# Antibody substitutions against a Bacillaceae DUF5659 domain-containing protein

Target sequence: MSEYQQFLEERDLVDYYIQKGFQIKTITENLSGAYVLFEKKDSNDEKETETETIHILTPAARKYFSVRLIQQQNRQS

Starting antibody Fv, numbered sequentially along each chain (VH and VL): VH: EVQLVQSGAEVKKPGSSVKVSCKASGYTSTIHAEHWVRQAPGQGLEWIGEINILLIKTKYNQKFKDRATLTVDKSTSTAYMELSSLRSEDTAVYYCARDILINPDKIEMVWGQGTLVTVSS VL: DIQMTQSPSSVSASVGDRVTITCKASQSINDFRAWYQQKPGKSPKLLIYKSPNLQSGVPSRFSDSGSGTDFTLTISSLQPEDFATYFCQQFYSSPYTFGGGTKVEIK

Computed backbone of the complex, before any changes:
């Protein structure tokens, strides 16, 4: 799989979870990529908090989710 | 267009297992999750679980977690739902459905035609 | 689990009528809700995904409104093809539960 194809998959995965109602909660970056923790917005019950973690490898996808994070922060004010 | 074609109707005995297939055609590169939903005769809809096609990561309704197994064969574009320890109350039409990300802000959904599973002695 | 209480269970209506179907969630689900139409012997069809967004090809007579706990599907002018069963669903928290359904019948 080409790096461009991997970028497209990683981008679509980020967009998919955002469309399913998740927000970016935590980003852990290291030499092998970024681990992005998604969490459902506005949960007041820890048992009902849904989370998803994805591993982003491509530099382009890491730039992309930074844009989506800024958009998320603007909506939260 | 994406189409989902499911395997044919099955009649099973209590205690046995069933494996329903759901083959996708029409798209080659869309990232999505596959959901499984059932509907008992004359009843409403019940979400069984989902599998993320890219990550091969599953999420189950806790009601089914010990009996349901969702899998995907990417080489054949086919998803599977296996339900074990069948009971008469598992008699239902089983649907697969797929979320398709059209653009960053739009998801569409495609449903299979359904598979009737009848559990009787 | 988030419970979805849908009402009424059935409604008799004539072509041209305004039909409303109400769904109540046991906790706030914000706009993470969907509406489905199902005709006898057919699979469900998604009408509205992530309130209030209509799916492609769905007529504008269908709309969703309300709060994160109490919301309605409205058919502004019922057409012959709208006689079906309708389901609400939440996708805020797993398991993604459905309402019990509302059968819209010809009067």
């Amino acid at each position: 799989m080409s790096e461009y194809q991997q970028f497209l998959e990683e981008r679509d995965l980020v967009d998919y979870y955002i469309q399913k109602g998740f927000q970016i909660k935590t980003i852990t970056e290291n030499l092998s990529g970024a681990y992005v923790l998604f969490e459902k917005k506005d949960s007041n019950d820890e048992k009902e908090t849904e989370t998803e973690t994805i591993h982003i490898l491509t530099p382009a996808a890491r730039k992309y989710f930074s844009v989506r994070l800024i958009q998320q922060q603007n909506r939260q004010s | 267009e994406v189409q989902l074609v499911q395997s044919g109707a099955e009649v099973k005995k209590p205690g046995s297992s069933v494996k329903v297939s759901c083959k996708a055609s029409g798209y080659t590169s869309t990232i999505h999750a596959e959901h499984w939903v059932r509907q008992a005769p004359g009843q409403g809809l019940e979400w069984i679980g989902e599998i993320n096609i890219l990550l091969i990561k599953t999420k189950y309704n806790q009601k089914f977690k010990d009996r349901a197994t969702l899998t995907v064969d990417k080489s054949t574009s086919t998803a599977y739902m296996e339900l074990s320890s069948l009971r008469s109350e598992d008699t239902a039409v089983y649907y697969c459905a797929r979320d398709i990300l059209i653009n960053p802000d739009k998801i569409e959904m495609v449903w299979g035609q359904g598979t009737l599973v009848t559990v009787s002695s | 689990d988030i419970q979805m209480t849908q009402s009424p269970s059935s409604v008799s209506a004539s072509v041209g009528d305004r039909v409303t179907i109400t769904c109540k969630a046991s906790q706030s689900i914000n706009d993470f809700r969907a509406w489905y139409q199902q005709k006898p012997g057919k699979s469900p069809k998604l009408l509205i995904y992530k309130s209030p967004n209509l799916q492609s090809g769905v007529p504008s007579r269908f709309s969703d409104s309300g709060s994160g706990t109490d919301f309605t599907l409205t058919i502004s002018s019922l057409q012959p093809e709208d006689f079906a069963t309708y389901f609400c669903q939440q996708f805020y928290s797993s398991p993604y539960t459905f309402g019990g359904g509302t059968k819209v019948e010809i009067k």

All structures and binding outcomes here are computed predictions rather than measurements.

## 1. VH L101I

Problem: What does VH L101I in CDR-H3 do to binding?

Solution: It is predicted to weaken binding greatly, so the starting design remains the reference. Leucine packs against target helix residues D12 and D15. The variant has no reliable pose, but isoleucine's branching nearer the backbone may fit poorly.

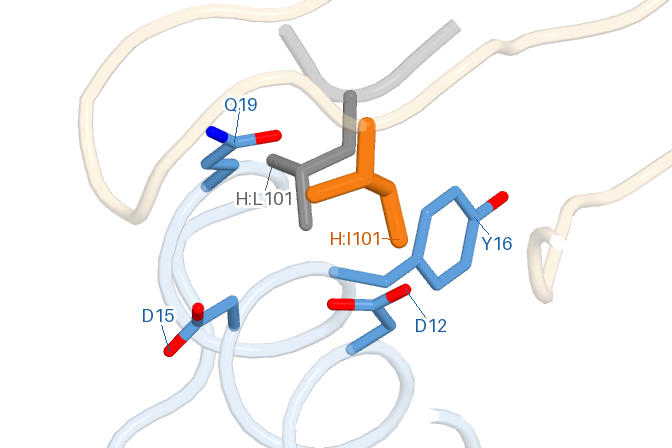
VH L101I beside target D12, D15, Y16 and Q19, with the old side chain gray, the new one orange and target residues blue. In every panel, a dashed line is a polar contact in that particular model; a bond that most other predictions lack is treated as absent in the text.

## 2. VH I107H

Problem: How does VH I107H, also in CDR-H3, fare?

Solution: Predicted binding weakens. Isoleucine rests against target Y16, Q19 and K20. Histidine's placement is uncertain, though its polar ring may suit their aromatic and aliphatic surfaces less well.

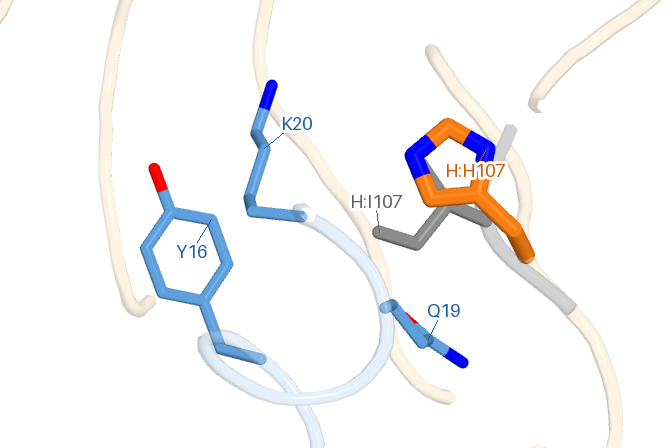
VH I107H beside target Y16, Q19 and K20.

## 3. VH I31L and N52R

Problem: What follows from pairing VH I31L in CDR-H1 with VH N52R in CDR-H2?

Solution: The pair is predicted to weaken binding. VH I31 packs against target E9, D12 and L13, while VH N52 hydrogen-bonds to target Y17. Neither replacement is placed confidently; leucine's shape, arginine's bulk or both could be responsible.

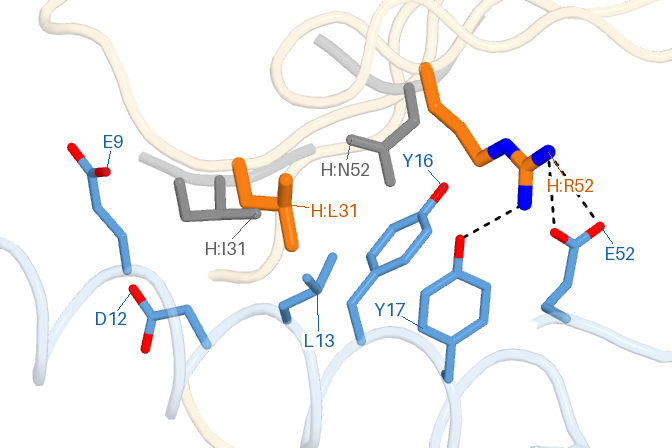
VH I31L and N52R with target E9, D12, L13, Y16, Y17 and E52.

## 4. VH I31N

Problem: What happens with VH I31N alone?

Solution: Binding is expected to weaken. Asparagine's contacts are uncertain, but a small amide probably replaces isoleucine's nonpolar packing near target L13 poorly.

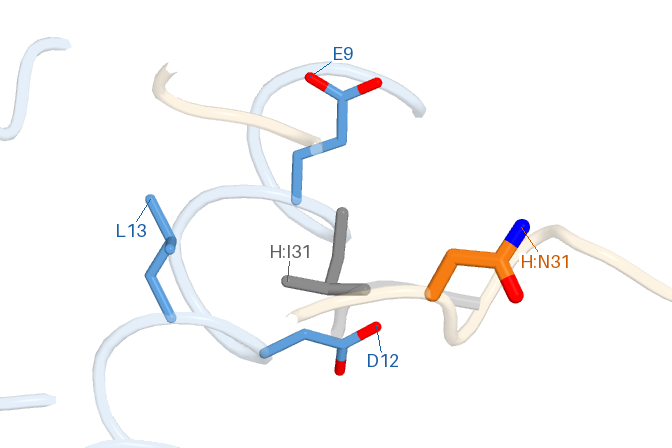
VH I31N beside target E9, D12 and L13.

## 5. VH D99V and P104Q

Problem: How does binding respond to VH D99V and P104Q in CDR-H3?

Solution: Together they are predicted to weaken it. VH D99 packs against and hydrogen-bonds to target Y16 and forms a salt bridge with target K20. VH P104 touches target D15 and makes a backbone hydrogen bond to target Q19. No dependable pose emerges. Valine cannot make aspartate's polar contacts and glutamine may loosen the loop, but their effects are not separated.

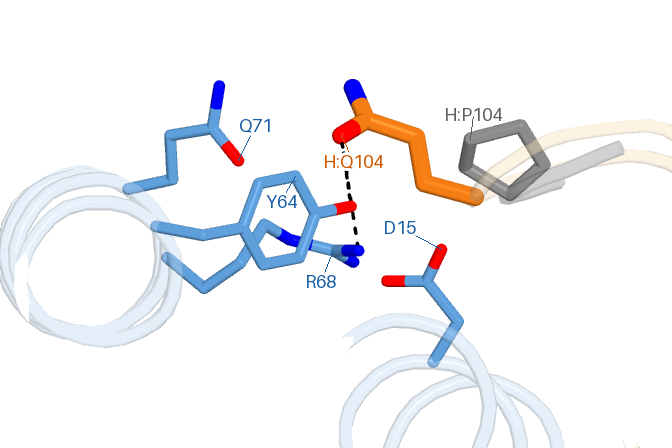
VH P104Q with target D15, Y64, R68 and Q71.

## 6. VH I31E and VL Y96R

Problem: What comes of VH I31E combined with VL Y96R in CDR-L3?

Solution: Predicted binding weakens sharply. VL Y96 lies against target E50 and hydrogen-bonds to it, while VH I31 sits by target E9 and D12. The new contacts are unresolved. Glutamate may repel those acids, and losing the tyrosine ring may also matter.

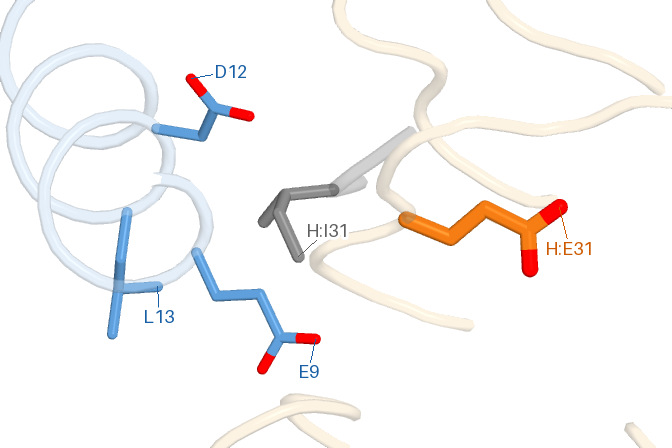
VH I31E beside target E9, D12 and L13.

## 7. VH I31R

Problem: What does a positive charge, VH I31R, do here?

Solution: It is predicted to weaken binding. Arginine could in principle pair with target E9 or D12, but no reliable pose supports that. As with asparagine, losing isoleucine's fit is a plausible cost.

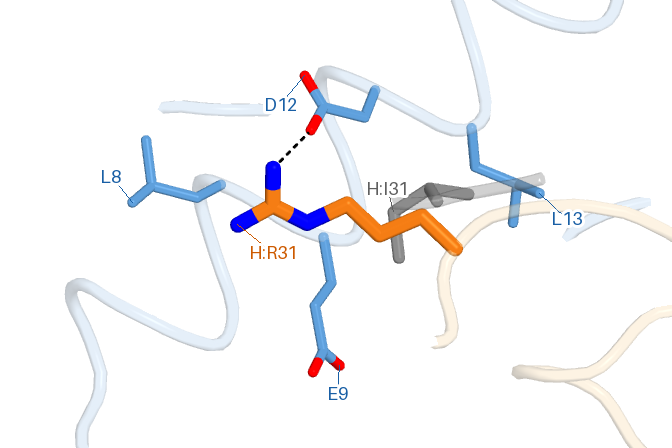
VH I31R beside target L8, E9, D12 and L13.

## 8. VL Y49E

Problem: How does the framework substitution VL Y49E fare?

Solution: It is predicted to strengthen binding greatly, and this variant becomes the reference. Tyrosine only grazes target Q19 and K20, whereas glutamate forms a salt bridge with K20, the likely source of the gain. Elsewhere, VL F32 gains packing against target K40 and VL K50 against target G21, while VL Y92 loses a hydrogen bond to the target S43 backbone.

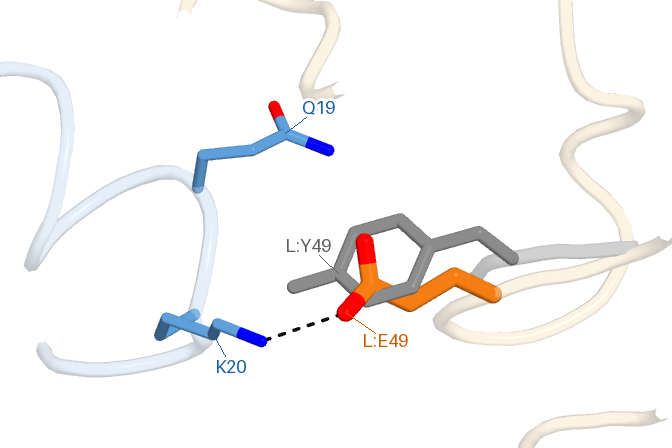
VL Y49E beside target Q19 and K20.

## 9. VH K57Y

Problem: What is the effect of VH K57Y in CDR-H2?

Solution: Binding is expected to weaken severely. Lysine forms a salt bridge with E52 on a target strand. Tyrosine is not reliably placed, but removing the positive charge may leave the nearby repulsion between VH E50 and target E52 less well offset.

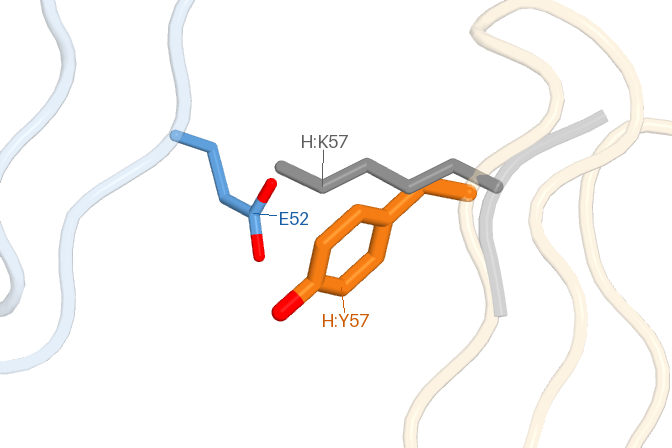
VH K57Y, laid onto the reference's pose, beside target E52.

## 10. VL N30S and F32S

Problem: What do two serines in CDR-L1, VL N30S and F32S, change?

Solution: They are predicted to strengthen binding, and both join the reference. VL N30 has no consistent target contact, but its replacement touches and hydrogen-bonds to target loop residue D42. VL S32 only brushes target K20, G21 and K40, giving up phenylalanine's packing against the latter two.

Nearby, VL D31 gains a salt bridge with target K41. VL K50 shifts its packing from target G21 to Q19 and hydrogen-bonds to the target I18 backbone. Smaller side chains may let these polar contacts form, though neither substitution can be credited alone.

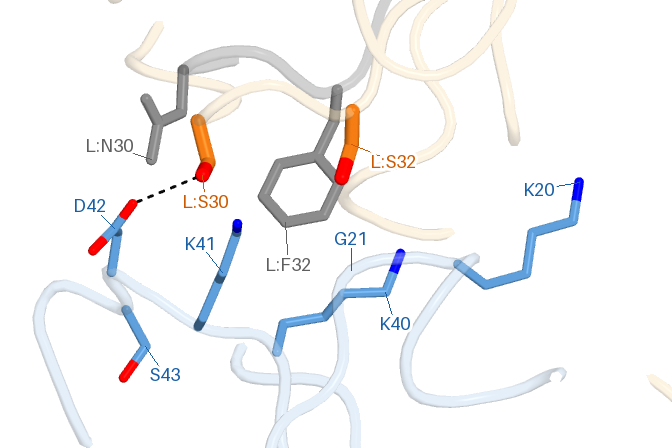
VL N30S and F32S with target K20, G21 and K40 through S43.

## 11. VL S30K and Y92K

Problem: How do two lysines fare, VL S30K in CDR-L1 and Y92K in CDR-L3?

Solution: A large weakening of binding is predicted. VL K30 still touches target D42 but lacks serine's hydrogen bond. VL K92 bonds to the backbone of target K41 and D42, but loses tyrosine's packing and backbone hydrogen bond with target K40. Added positive charge near target K40 and K41 may also be unfavorable.

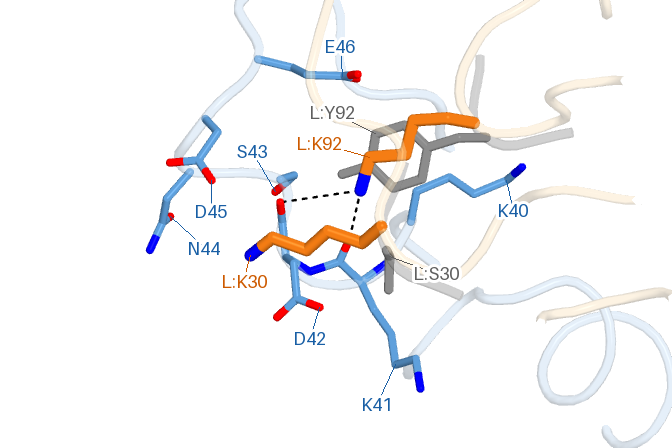
VL S30K and Y92K with target K40 through E46.

## 12. VH D99E and VL E49Y

Problem: What results from VH D99E together with the reversion VL E49Y?

Solution: Modelled binding weakens. VH E99 keeps aspartate's contacts with target Y16 and K20 and adds packing against K20. VL Y49 offers that lysine a hydrogen bond in place of a salt bridge. Variant 8 suggests the reversion is costly, though the longer acid may contribute.

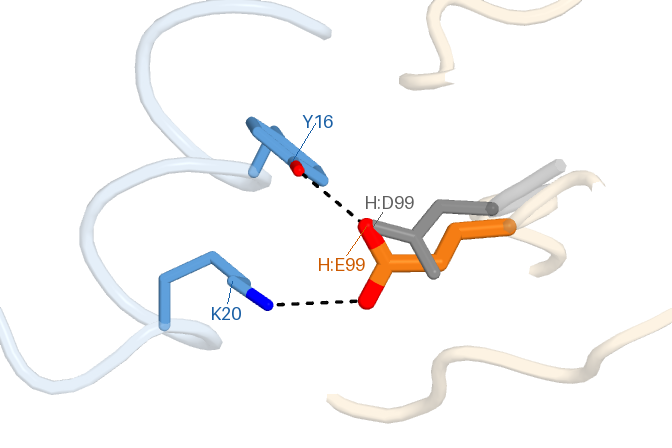
VH D99E beside target Y16 and K20.

## 13. VH T30R and H32I

Problem: How does binding respond to VH T30R and H32I in CDR-H1?

Solution: The pair is predicted to strengthen it and is carried into the reference. Threonine skims target E9 and D12, whereas arginine forms a salt bridge with D12, despite approaching the like charge of target R11. VH I32 keeps histidine's packing against target D12 and Y16, but not L13. The salt bridge plausibly helps, although neither substitution is tested alone.

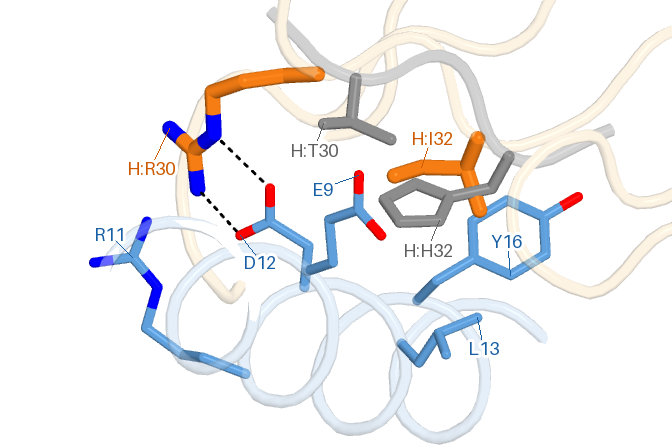
VH T30R and H32I with target E9, R11, D12, L13 and Y16.

## 14. VH I32T and D99L

Problem: What happens when VH I32T accompanies VH D99L?

Solution: This variant is predicted to weaken binding markedly. It puts at risk the packing of VH I32 against target D12 and Y16, and the bonds from VH D99 to target Y16 and K20. The new arrangement is uncertain. As in variant 5, a nonpolar residue cannot replace the acid's salt bridge, but the accompanying substitution may share the blame.

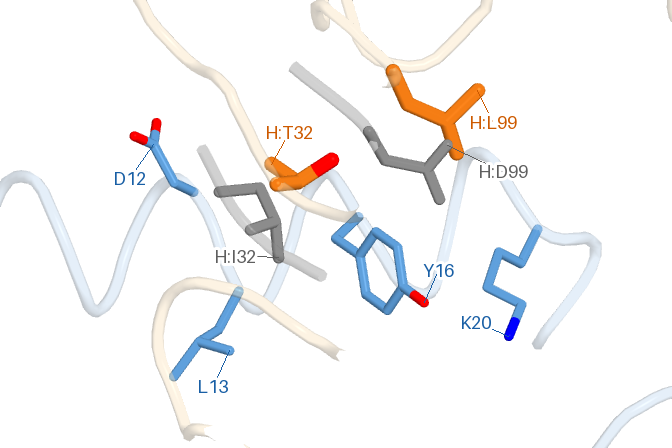
VH I32T and D99L with target D12, L13, Y16 and K20.

## 15. VH R30S and VL E49Y

Problem: What do VH R30S and VL E49Y do together?

Solution: They are predicted to weaken binding, so the reference stands. VH S30 scarcely reaches target D12, and VL Y49 hydrogen-bonds to target K20, with a salt bridge lost at each site. Those losses probably contribute. Backbone hydrogen bonds from VL Y92 to target K40 and VL S94 to target E50 also disappear.

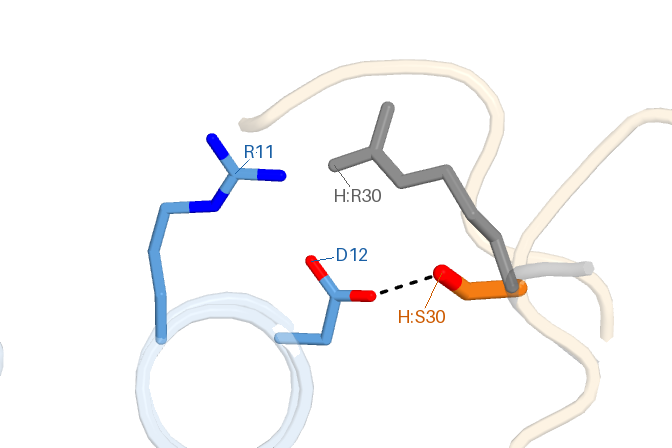
VH R30S beside target R11 and D12.

## What the predictions favor

Variant 13 is the best overall and is predicted to bind far more strongly than the start. It carries VH T30R and H32I with VL N30S, F32S and Y49E.

Its sequence: VH: EVQLVQSGAEVKKPGSSVKVSCKASGYTSRIIAEHWVRQAPGQGLEWIGEINILLIKTKYNQKFKDRATLTVDKSTSTAYMELSSLRSEDTAVYYCARDILINPDKIEMVWGQGTLVTVSS VL: DIQMTQSPSSVSASVGDRVTITCKASQSISDSRAWYQQKPGKSPKLLIEKSPNLQSGVPSRFSDSGSGTDFTLTISSLQPEDFATYFCQQFYSSPYTFGGGTKVEIK

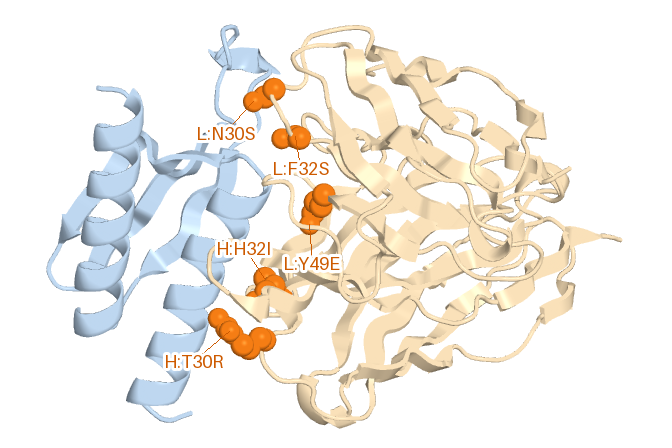
The final complex, with the target pale blue, the binder pale orange and side chains that differ from the start as orange spheres.

Along the target's helical face, the predictions favor well-fitted nonpolar side chains, notably VH L101 and I107, with VH I32 also packing there. Around them, they favor complementary charges: acids at VH 99 and VL 49 for target K20, lysine at VH 57 for target E52, and probably arginine at VH 30 for target D12. Near the target's loops, they favor the small serine pair at VL 30 and 32, and appear to favor keeping tyrosines at VL 92 and 96.

The predictions argue against polar or charged replacements for VH I31, removing salt bridges, and adding the lysine pair at VL 30 and 92. They also call for care over shape, since even isoleucine for leucine at VH 101 carries a large predicted cost.